# Fitting an antibody to dihydroneopterin aldolase

A helical surface rich in alanine and glycine poses an awkward chemical problem: it offers little to grip, and the charged side chains around it are costly to strip of water. This site on dihydroneopterin aldolase from Pseudomonadota has that character, and the binder here is an antibody Fv. All structures and changes in binding come from computation, and none has been checked by experiment.

Target sequence: MVEYTILLEGLEVTIGLGIHDHERATPQRVAVSVWLTCAYDAVPADLIEAVVDYDYLRAGIRALAATRHIELQETLCEEVARLALAADPRVRSVKVRSMKLDVYPDARVGCEVERMRD

Starting Fv: VH: QVQLQQSGPRLVRPSQTLSLTCAISGDSVTNKDVFWSWIRQSPSRGLEWLGRTYELGVWINDYAVSVKSRITVNPDTSRNQFTLQLNSVTPEDTALYYCARDAFLNEDTVHTAIDYWGQGTLVTVSS VL: QSALTQPASVSGSPGQSITISCTGTSSDVVDMDGVNWYQQHPDKAPKVLLYEVSKRFSGVSSRFSGSKSGNTASLTISGLQAEDQADYHCSSLSFYLGIVFGGGTKLTVL

Modelled complex:
């Protein structure tokens, strides 16, 4: 068994996110990053179907951003983690980070969760 | 050539459940790049989005606030279709109902647009 | 009240240009960068003309163009033809209401 980390890093979306009045009034830029720990029985063959496909995950995050307002960053991270674990049974664990990009000119703030397959 | 074919009753009594079906050809209800939506149209309110469903490992639903307590959109993967159920209807639910495919036409953005519509079903809610 | 406001009607003569506006209201947050335009002839389902403000859907004539300034998107039809007589709807995502449509604009070709 070999393990690889597949990552989608810094996917920017404009999304309704947060509980504060100004956040509910105005969408904000959020960067979503996902790290997938994938287990293969052996070193994958040089074929696209032999590896986990991150395009599925990008599509799912874009679909979440195309929905109405999400109150908590924890909720966004949990939904992304659930999508990632559902994407391919070879995904053993996932780490998700959500970063609000517009809160400070010189810093980013956010939430990170890690989830394991049962 | 995606086609959406609607079916269902045209007359529903108040307090009953409105139920419509949208059969899909040329695409799959499990297509991960699209939402499957219901929209209605009436003279008093114009076009009104009711809700949509999306398959991404699990089914995700997004419903309009005005109907979210009464609406269910259900996929049927074995028949390649999806349904609308709207409970406790009143005469104000009388409208022309459309099913629709709502797609990401630009892969670089999160915006969607409805690129295919069903033929429409006029549903009258009357005693 | 709709989160997107359109004029109820517009008219023009063959060969002229006309513009239909779609304005986000202060009562809701609408993504004006994602505005779509739909054409609807009588007794027909709508069909998409433009998406993301200005992008033409496949097969749509270059006579249809779109723009945005501030909180208002505009559909412009140049070289007006009789078959352009239809209802026109704008739509986008409201972050609180979901997908919203404007009230629609009836275009009459005189």
């Amino acid at each position: 068994m070999v393990e690889y980390t597949i990552l989608l890093e810094g996917l920017e979306v404009t999304i309704g996110l947060g509980i504060h009045d100004h956040e509910r009034a105005t969408p904000q830029r959020v960067a979503v990053s996902v790290w997938l720990t994938c287990a293969y029985d052996a070193v994958p063959a040089d074929l696209i179907e032999a590896v986990v496909d991150y395009d599925y995950l990008r599509a799912g995050i874009r679909a979440l951003a195309a929905t109405r307002h999400i109150e908590l960053q924890e909720t966004l991270c949990e939904e992304v983690a659930r999508l990632a674990l559902a994407a391919d049974p070879r995904v053993r664990s996932v780490k998700v980070r959500s970063m609000k990009l517009d809160v400070y000119p010189d810093a980013r703030v956010g939430c990170e969760v890690e989830r394991m397959r049962d | 050539q995606v086609q959406l074919q609607q079916s269902g009753p045209r007359l529903v009594r108040p307090s009953q459940t409105l139920s419509l079906t949208c059969a899909i050809s040329g695409d799959s209800v499990t297509n991960k790049d699209v939402f499957w939506s219901w929209i209605r149209q009436s003279p008093s309110r114009g076009l009104e989005w009711l809700g949509r469903t999306y398959e991404l490992g699990v089914w995700i639903n997004d419903y309009a606030v005005s109907v979210k307590s009464r609406i269910t959109v259900n996929p049927d993967t074995s028949r390649n279709q999806f349904t609308l159920q709207l409970n406790s209807v009143t005469p104000e639910d009388t409208a022309l109902y459309y099913c629709a495919r709502d797609a990401f036409l630009n892969e670089d953005t999160v915006h969607t647009a409805i690129d295919y519509w069903g033929q429409g079903t006029l549903v009258t809610v009357s005693s | 009240q709709s989160a997107l406001t359109q004029p109820a009607s517009v008219s023009g003569s063959p060969g002229q240009s006309i513009t239909i506006s779609c304005t986000g209201t202060s009562s809701d947050v609408v993504d004006m960068d994602g505005v779509n335009w739909y054409q609807q002839h009588p007794d027909k389902a709508p069909k998409v003309l433009l998406y993301e403000v200005s992008k033409r859907f496949s097969g749509v004539s270059s006579r249809f163009s779109g723009s945005k300034s501030g909180n208002t998107a505009s559909l412009t039809i140049s070289g007006l033809q009789a078959e352009d007589q239809a209802d026109y709807h704008c739509s986008s995502l409201s972050f609180y209401l979901g997908i919203v449509f404007g009230g629609g604009t009836k275009l009459t070709v005189l």

Residues are numbered sequentially along each chain, not by an antibody scheme. Each variant is made from the running best and compared with it.

## The light-chain loops and CDR-H2

Light-chain Val29Tyr, in CDR-L1, is predicted to improve binding. The starting Fv cannot be placed reliably on the target, whereas this variant can, with its tyrosine resting against target Arg24 and Ala25. The broad ring plausibly reaches a surface that valine is too short to cover. This variant becomes the running best.

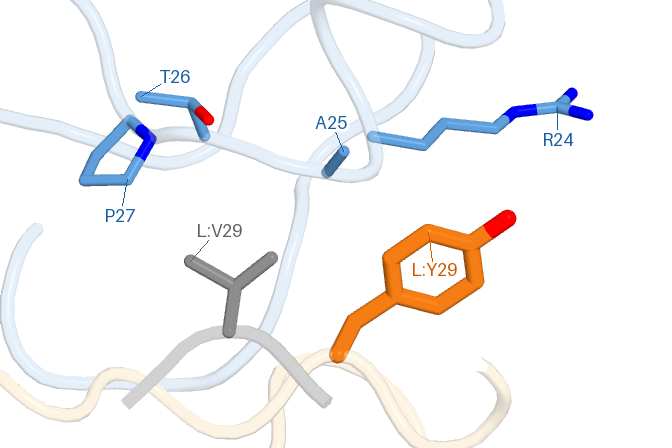
Light-chain Val29Tyr is shown with the old side chain gray, the new one orange, and target Arg24, Ala25, Thr26 and Pro27 blue. Throughout, dashed lines are the polar contacts of just the one model drawn; the text counts only contacts that most of the models share.

Combining heavy-chain Ile60Val with light-chain Tyr29Glu and Leu93Tyr gives a large predicted loss. In the running best, Ile60 of CDR-H2 lies against target Leu64, and Leu93 of CDR-L3 grazes target Ala66 and Thr67. The variant has no dependable binding geometry and is dropped. Exchanging the newly added ring for a carboxylate may contribute, but the three effects cannot be separated.

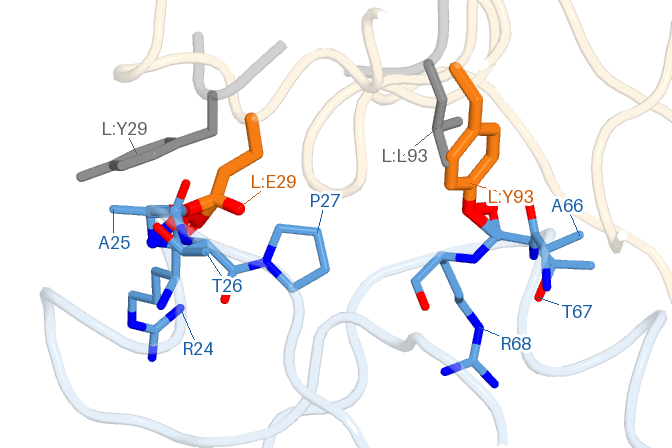
Light-chain Leu93Tyr and Tyr29Glu appear with target Arg24, Ala25, Ala66 and Thr67.

Heavy-chain Tyr54Thr, in CDR-H2, leaves predicted binding about the same. Tyrosine hydrogen-bonds to the backbone of target Ala59 and covers Ala63, while threonine only brushes Ala63. Nearby, heavy-chain Leu56 shifts from target Tyr56 to Ala59, and heavy-chain Ile60 gains target Leu83, which may offset the lost contacts. Tyr54 stays, although it appears dispensable.

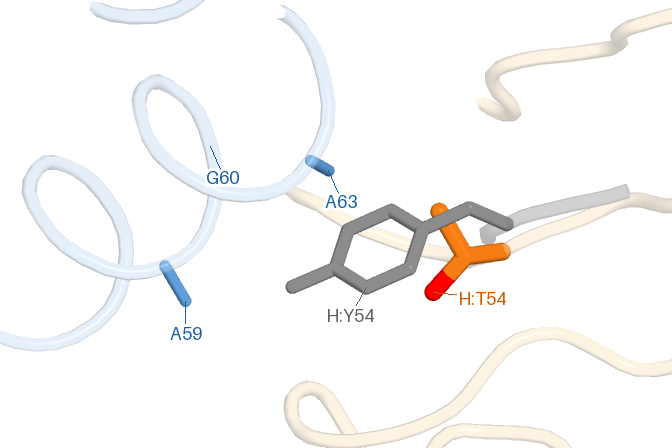
Heavy-chain Tyr54Thr is drawn beside target Ala59, Gly60 and Ala63.

With heavy-chain Leu56Ala and light-chain Phe95Gly, the modelled interface improves. In CDR-H2, alanine gives up leucine's contact with target Tyr56 and just reaches Gly60 and Leu83. In CDR-L3, glycine loses the ring's packing against target Gly16 and Pro27 but keeps the backbone-to-backbone hydrogen bond with His69. Meanwhile, heavy-chain Ile60 meets target Leu83, and light-chain Tyr96 gains a hydrogen bond to target Glu71. Removing bulk may let these neighbours settle, though neither substitution can be credited alone. Both are carried forward.

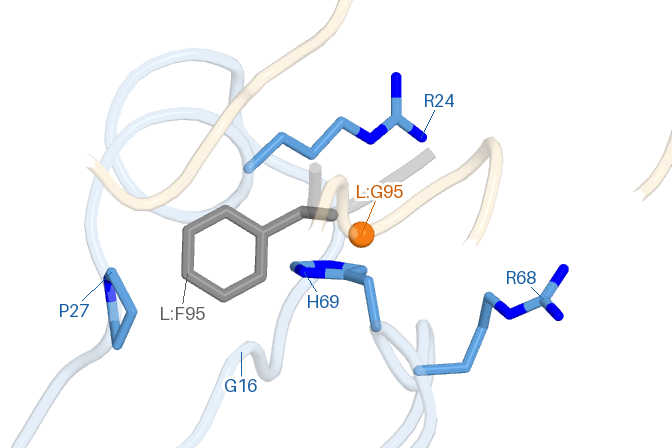
Light-chain Phe95Gly is shown among target Gly16, Pro27 and His69.

Light-chain Tyr96Arg, in CDR-L3, makes no appreciable difference to predicted binding. Tyrosine hydrogen-bonds to target Arg24 and Glu71 and leans on Arg24 and His69, whereas arginine only skims target Arg68. The contacts do not explain why so much can be surrendered at so little cost. The running best keeps tyrosine.

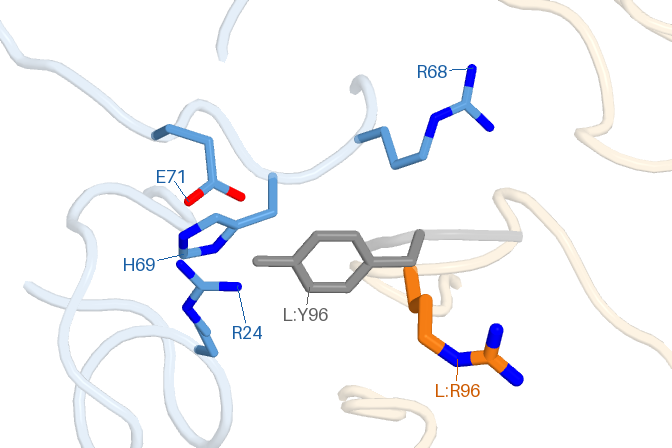
Light-chain Tyr96Arg appears with target Arg24, Arg68, His69 and Glu71.

## The central helix and the loop beyond it

Heavy-chain Tyr54Asn and Phe104Asn together are roughly neutral in the model. Asn54 retains only a glancing contact with target Ala63. In CDR-H3, Phe104 spreads over target Arg62, Ala63 and Ala66, while Asn104 hydrogen-bonds to Arg62 instead. Heavy-chain Ile60 loses target Leu83, but light-chain Tyr29 and Tyr96 gain hydrogen bonds to target Asp21 and Arg68, respectively. Polar contacts seem to compensate for lost packing, and neither substitution is kept.

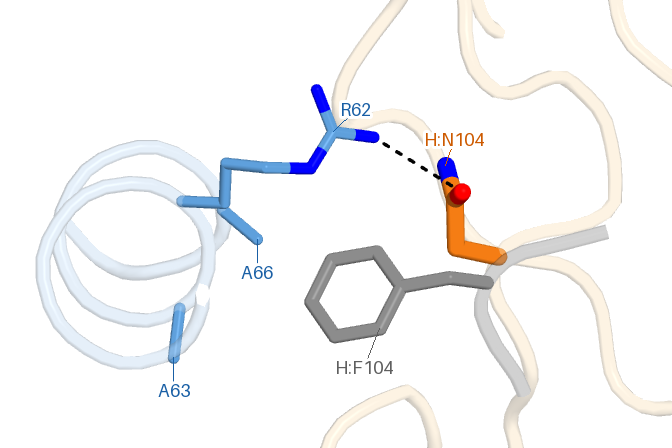
Heavy-chain Phe104Asn is drawn against target Arg62, Ala63 and Ala66.

Heavy-chain Tyr54Lys and Phe104Lys together make predicted binding much weaker. The rings that lay along the target helix from Ala59 to Ala66 are gone, and no reliable complex emerges. Since asparagines are tolerated at both positions, ring loss is an unlikely explanation by itself. More plausibly, positive charge is unwelcome over nonpolar alanines and near target Arg62. The running best is unchanged.

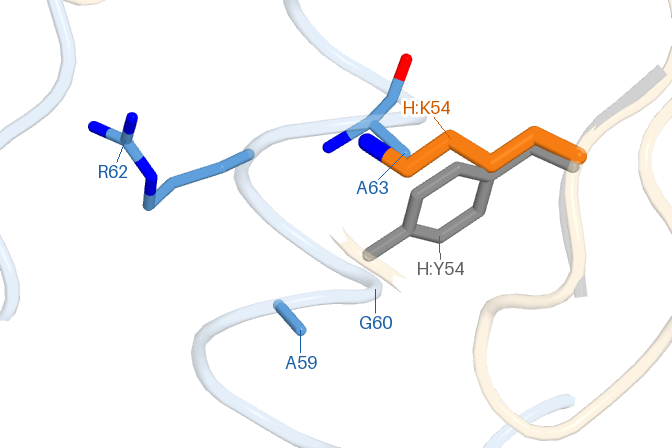
Heavy-chain Tyr54Lys is laid onto the earlier design's pose beside target Ala59, Gly60, Arg62 and Ala63.

After heavy-chain Val110Thr, in CDR-H3, predicted binding holds level. Threonine has nearly the shape of valine and preserves its packing against target Arg62, Ala65 and Ala66, while adding a hydrogen bond to the backbone of target Thr14. That bond may merely repay the cost of taking a hydroxyl out of water. The substitution is not adopted.

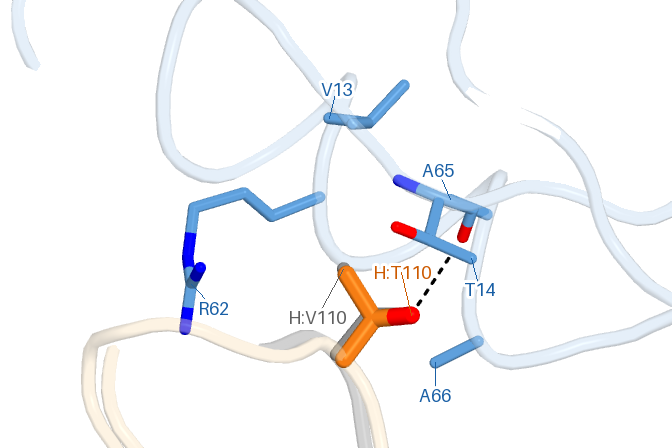
Heavy-chain Val110Thr is shown with target Thr14, Arg62, Ala65 and Ala66.

Light-chain Gly98Glu, in CDR-L3, leaves the Fv far less likely to bind, by the model. Glycine sits at the fringe of target Arg68, where a carboxylate might seem well placed for a salt bridge, yet the variant cannot be positioned with confidence. The loop may lack room for glutamate or need a backbone conformation that favors glycine. Gly98 remains.

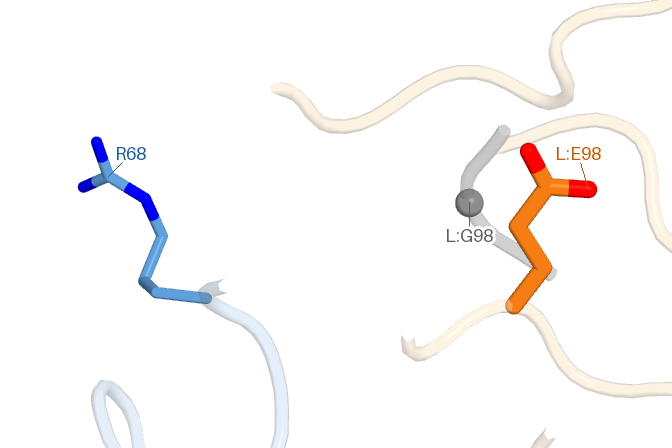
Light-chain Gly98Glu is drawn next to target Arg68.

Heavy-chain Tyr54Leu, Glu107Asp and Val110Gly together bring a large predicted gain. Leu54 still covers target Ala63 but gives up tyrosine's contacts with Ala59. In CDR-H3, Glu107 makes backbone hydrogen bonds with target Arg58 and Arg62, whereas the shorter Asp107 forms a salt bridge with Arg62. Gly110 keeps only a faint contact with target Ala66.

The surrounding packing also shifts. Heavy-chain Ala56 meets target Ala59, heavy-chain Ile60 trades target Leu64 for Gly60 and Ala63, and heavy-chain Phe35 leaves target Ala66. The salt bridge and a reseated CDR-H2 are plausible causes, but no substitution is isolated. All three enter the running best.

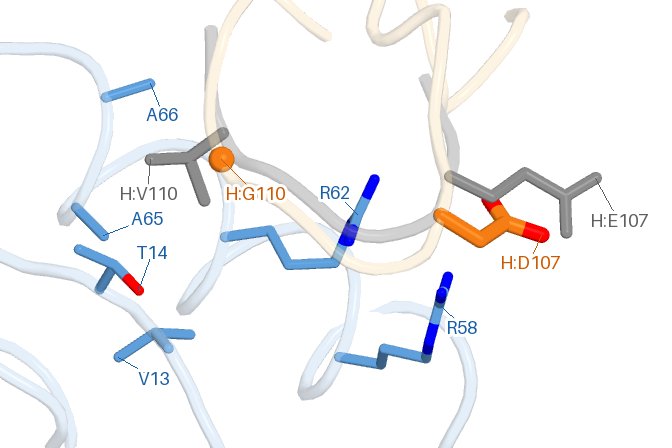
Heavy-chain Val110Gly and Glu107Asp appear with target Arg58, Arg62, Ala65 and Ala66.

## The CDR-H2 and CDR-L3 flanks

Heavy-chain Leu54Phe and Gly57Lys, with light-chain Tyr96Arg, are predicted to impair binding. Phe54 reaches target Ala59 as well as Ala63, and Lys57 presses on target Tyr56, which glycine only approaches. Arg96 again forfeits the hydrogen bonds to target Arg24 and Glu71. Heavy-chain Phe35, Ile60 and Phe104 gain packing, but heavy-chain Lys32, Ala56 and Val58 lose target Tyr56, Ala59 and Ala86, respectively. Because Tyr96Arg was neutral earlier and position 54 has accommodated a ring, suspicion falls on the lysine, without proof. The variant is set aside.

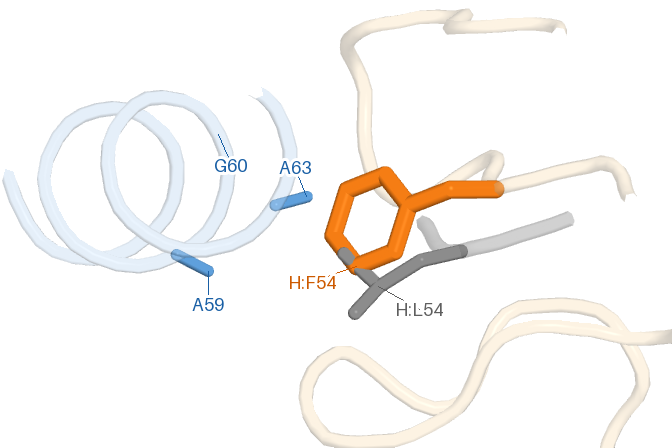
Heavy-chain Leu54Phe is shown over target Ala59, Gly60 and Ala63.

With heavy-chain Ile60Thr and light-chain Leu93Tyr and Gly95Ser, the modelled interface deteriorates sharply. Beforehand, Ile60 nestles against target Gly60, Ala63 and Leu83, Leu93 lies on target Ala66 and Thr67, and Gly95 bonds to the backbone of target His69. Afterwards, no trustworthy arrangement remains. Both variants containing Leu93Tyr fare badly, suggesting crowding, but both also alter Ile60, so lost hydrophobic packing is an equally reasonable reading. None of these substitutions is retained.

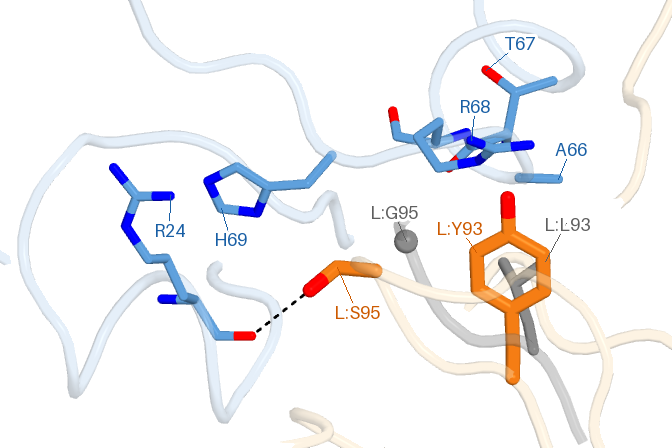
Light-chain Leu93Tyr and Gly95Ser are drawn with target Ala66, Thr67, Arg68 and His69.

Heavy-chain Gly57Leu alone produces a predicted loss. Where this CDR-H2 glycine hardly reaches target Tyr56 and Ala87, leucine packs against both and against target Leu57 and Leu83. Heavy-chain Ile60, however, loses target Ala63. The added bulk may prop the loop away from the helix or strain its backbone, outweighing the new contacts. Glycine stays.

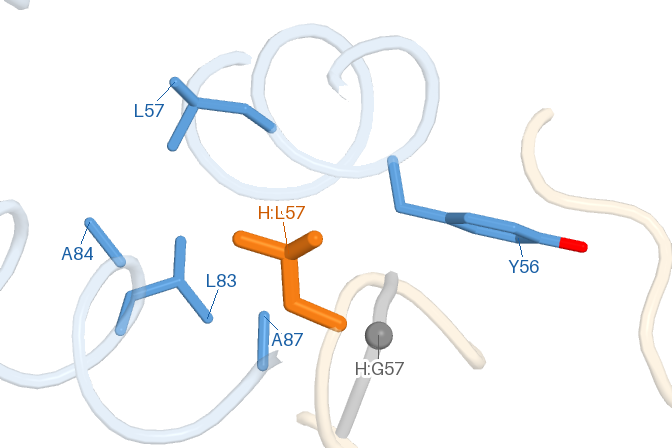
Heavy-chain Gly57Leu appears among target Tyr56, Leu57, Leu83 and Ala87.

When heavy-chain Gly57Ser joins light-chain Tyr29Phe and Gly95Phe, predicted binding is weaker. Ser57 contacts target Tyr56, Ala86 and Ala87 and hydrogen-bonds to the backbone of Leu83. Phe29 preserves the packing on target Arg24 and Ala25, and Phe95 regains target Gly16 and Pro27. Although heavy-chain Ile60 and Asp107 pick up other contacts, heavy-chain Phe35, Val58 and Ile60 lose target Thr67, Ala86 and Ala63, respectively. Filling the glycine positions may displace these neighbours, though the individual effects are unresolved. The running best stands.

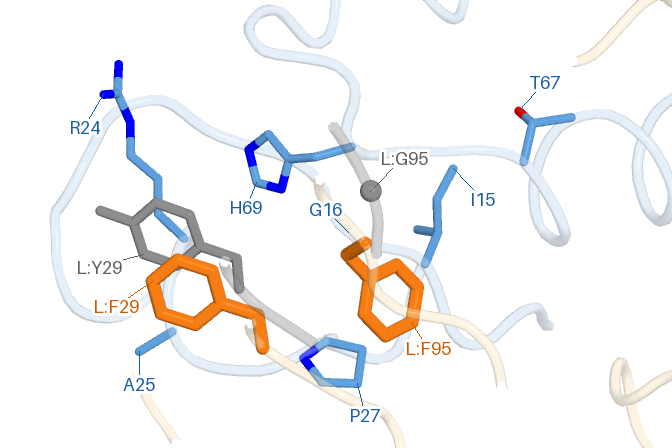
Light-chain Gly95Phe and Tyr29Phe are shown with target Gly16, Arg24, Ala25, Pro27 and His69.

## The whole interface

The best design overall carries heavy-chain Tyr54Leu, Leu56Ala, Glu107Asp and Val110Gly with light-chain Val29Tyr and Phe95Gly. Its complex is modelled with confidence, and its predicted binding is much stronger than that of the starting Fv.

Final Fv: VH: QVQLQQSGPRLVRPSQTLSLTCAISGDSVTNKDVFWSWIRQSPSRGLEWLGRTLEAGVWINDYAVSVKSRITVNPDTSRNQFTLQLNSVTPEDTALYYCARDAFLNDDTGHTAIDYWGQGTLVTVSS VL: QSALTQPASVSGSPGQSITISCTGTSSDYVDMDGVNWYQQHPDKAPKVLLYEVSKRFSGVSSRFSGSKSGNTASLTISGLQAEDQADYHCSSLSGYLGIVFGGGTKLTVL

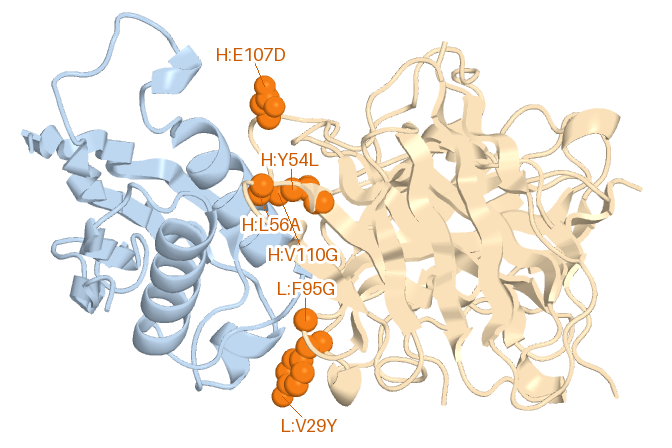
The whole complex shows the target in pale blue, the binder in pale orange, and side chains that differ from the start as orange spheres.

The predictions favor nonpolar coverage of the target's alanine-rich helices, supplied by heavy-chain Phe35, Leu54, Val58, Ile60 and Phe104 and light-chain Leu93, although heavy-chain positions 54 and 104 also tolerate neutral polar residues. Around this patch, the favored design pairs heavy-chain Asp107 with target Arg62 and lays an aromatic ring at light-chain position 29 against target Arg24 and Ala25. Light-chain Gly95 and Tyr96 add hydrogen bonds, though the tyrosine appears replaceable.

The predictions also favor glycine at heavy-chain position 57 and light-chain position 98 and, on the evidence of combined substitutions, very small residues at heavy-chain positions 56 and 110 and light-chain position 95. They argue against paired lysines facing the central helix, against changing heavy-chain Ile60 while enlarging light-chain Leu93, and against bulk that gains contacts at its neighbours' expense.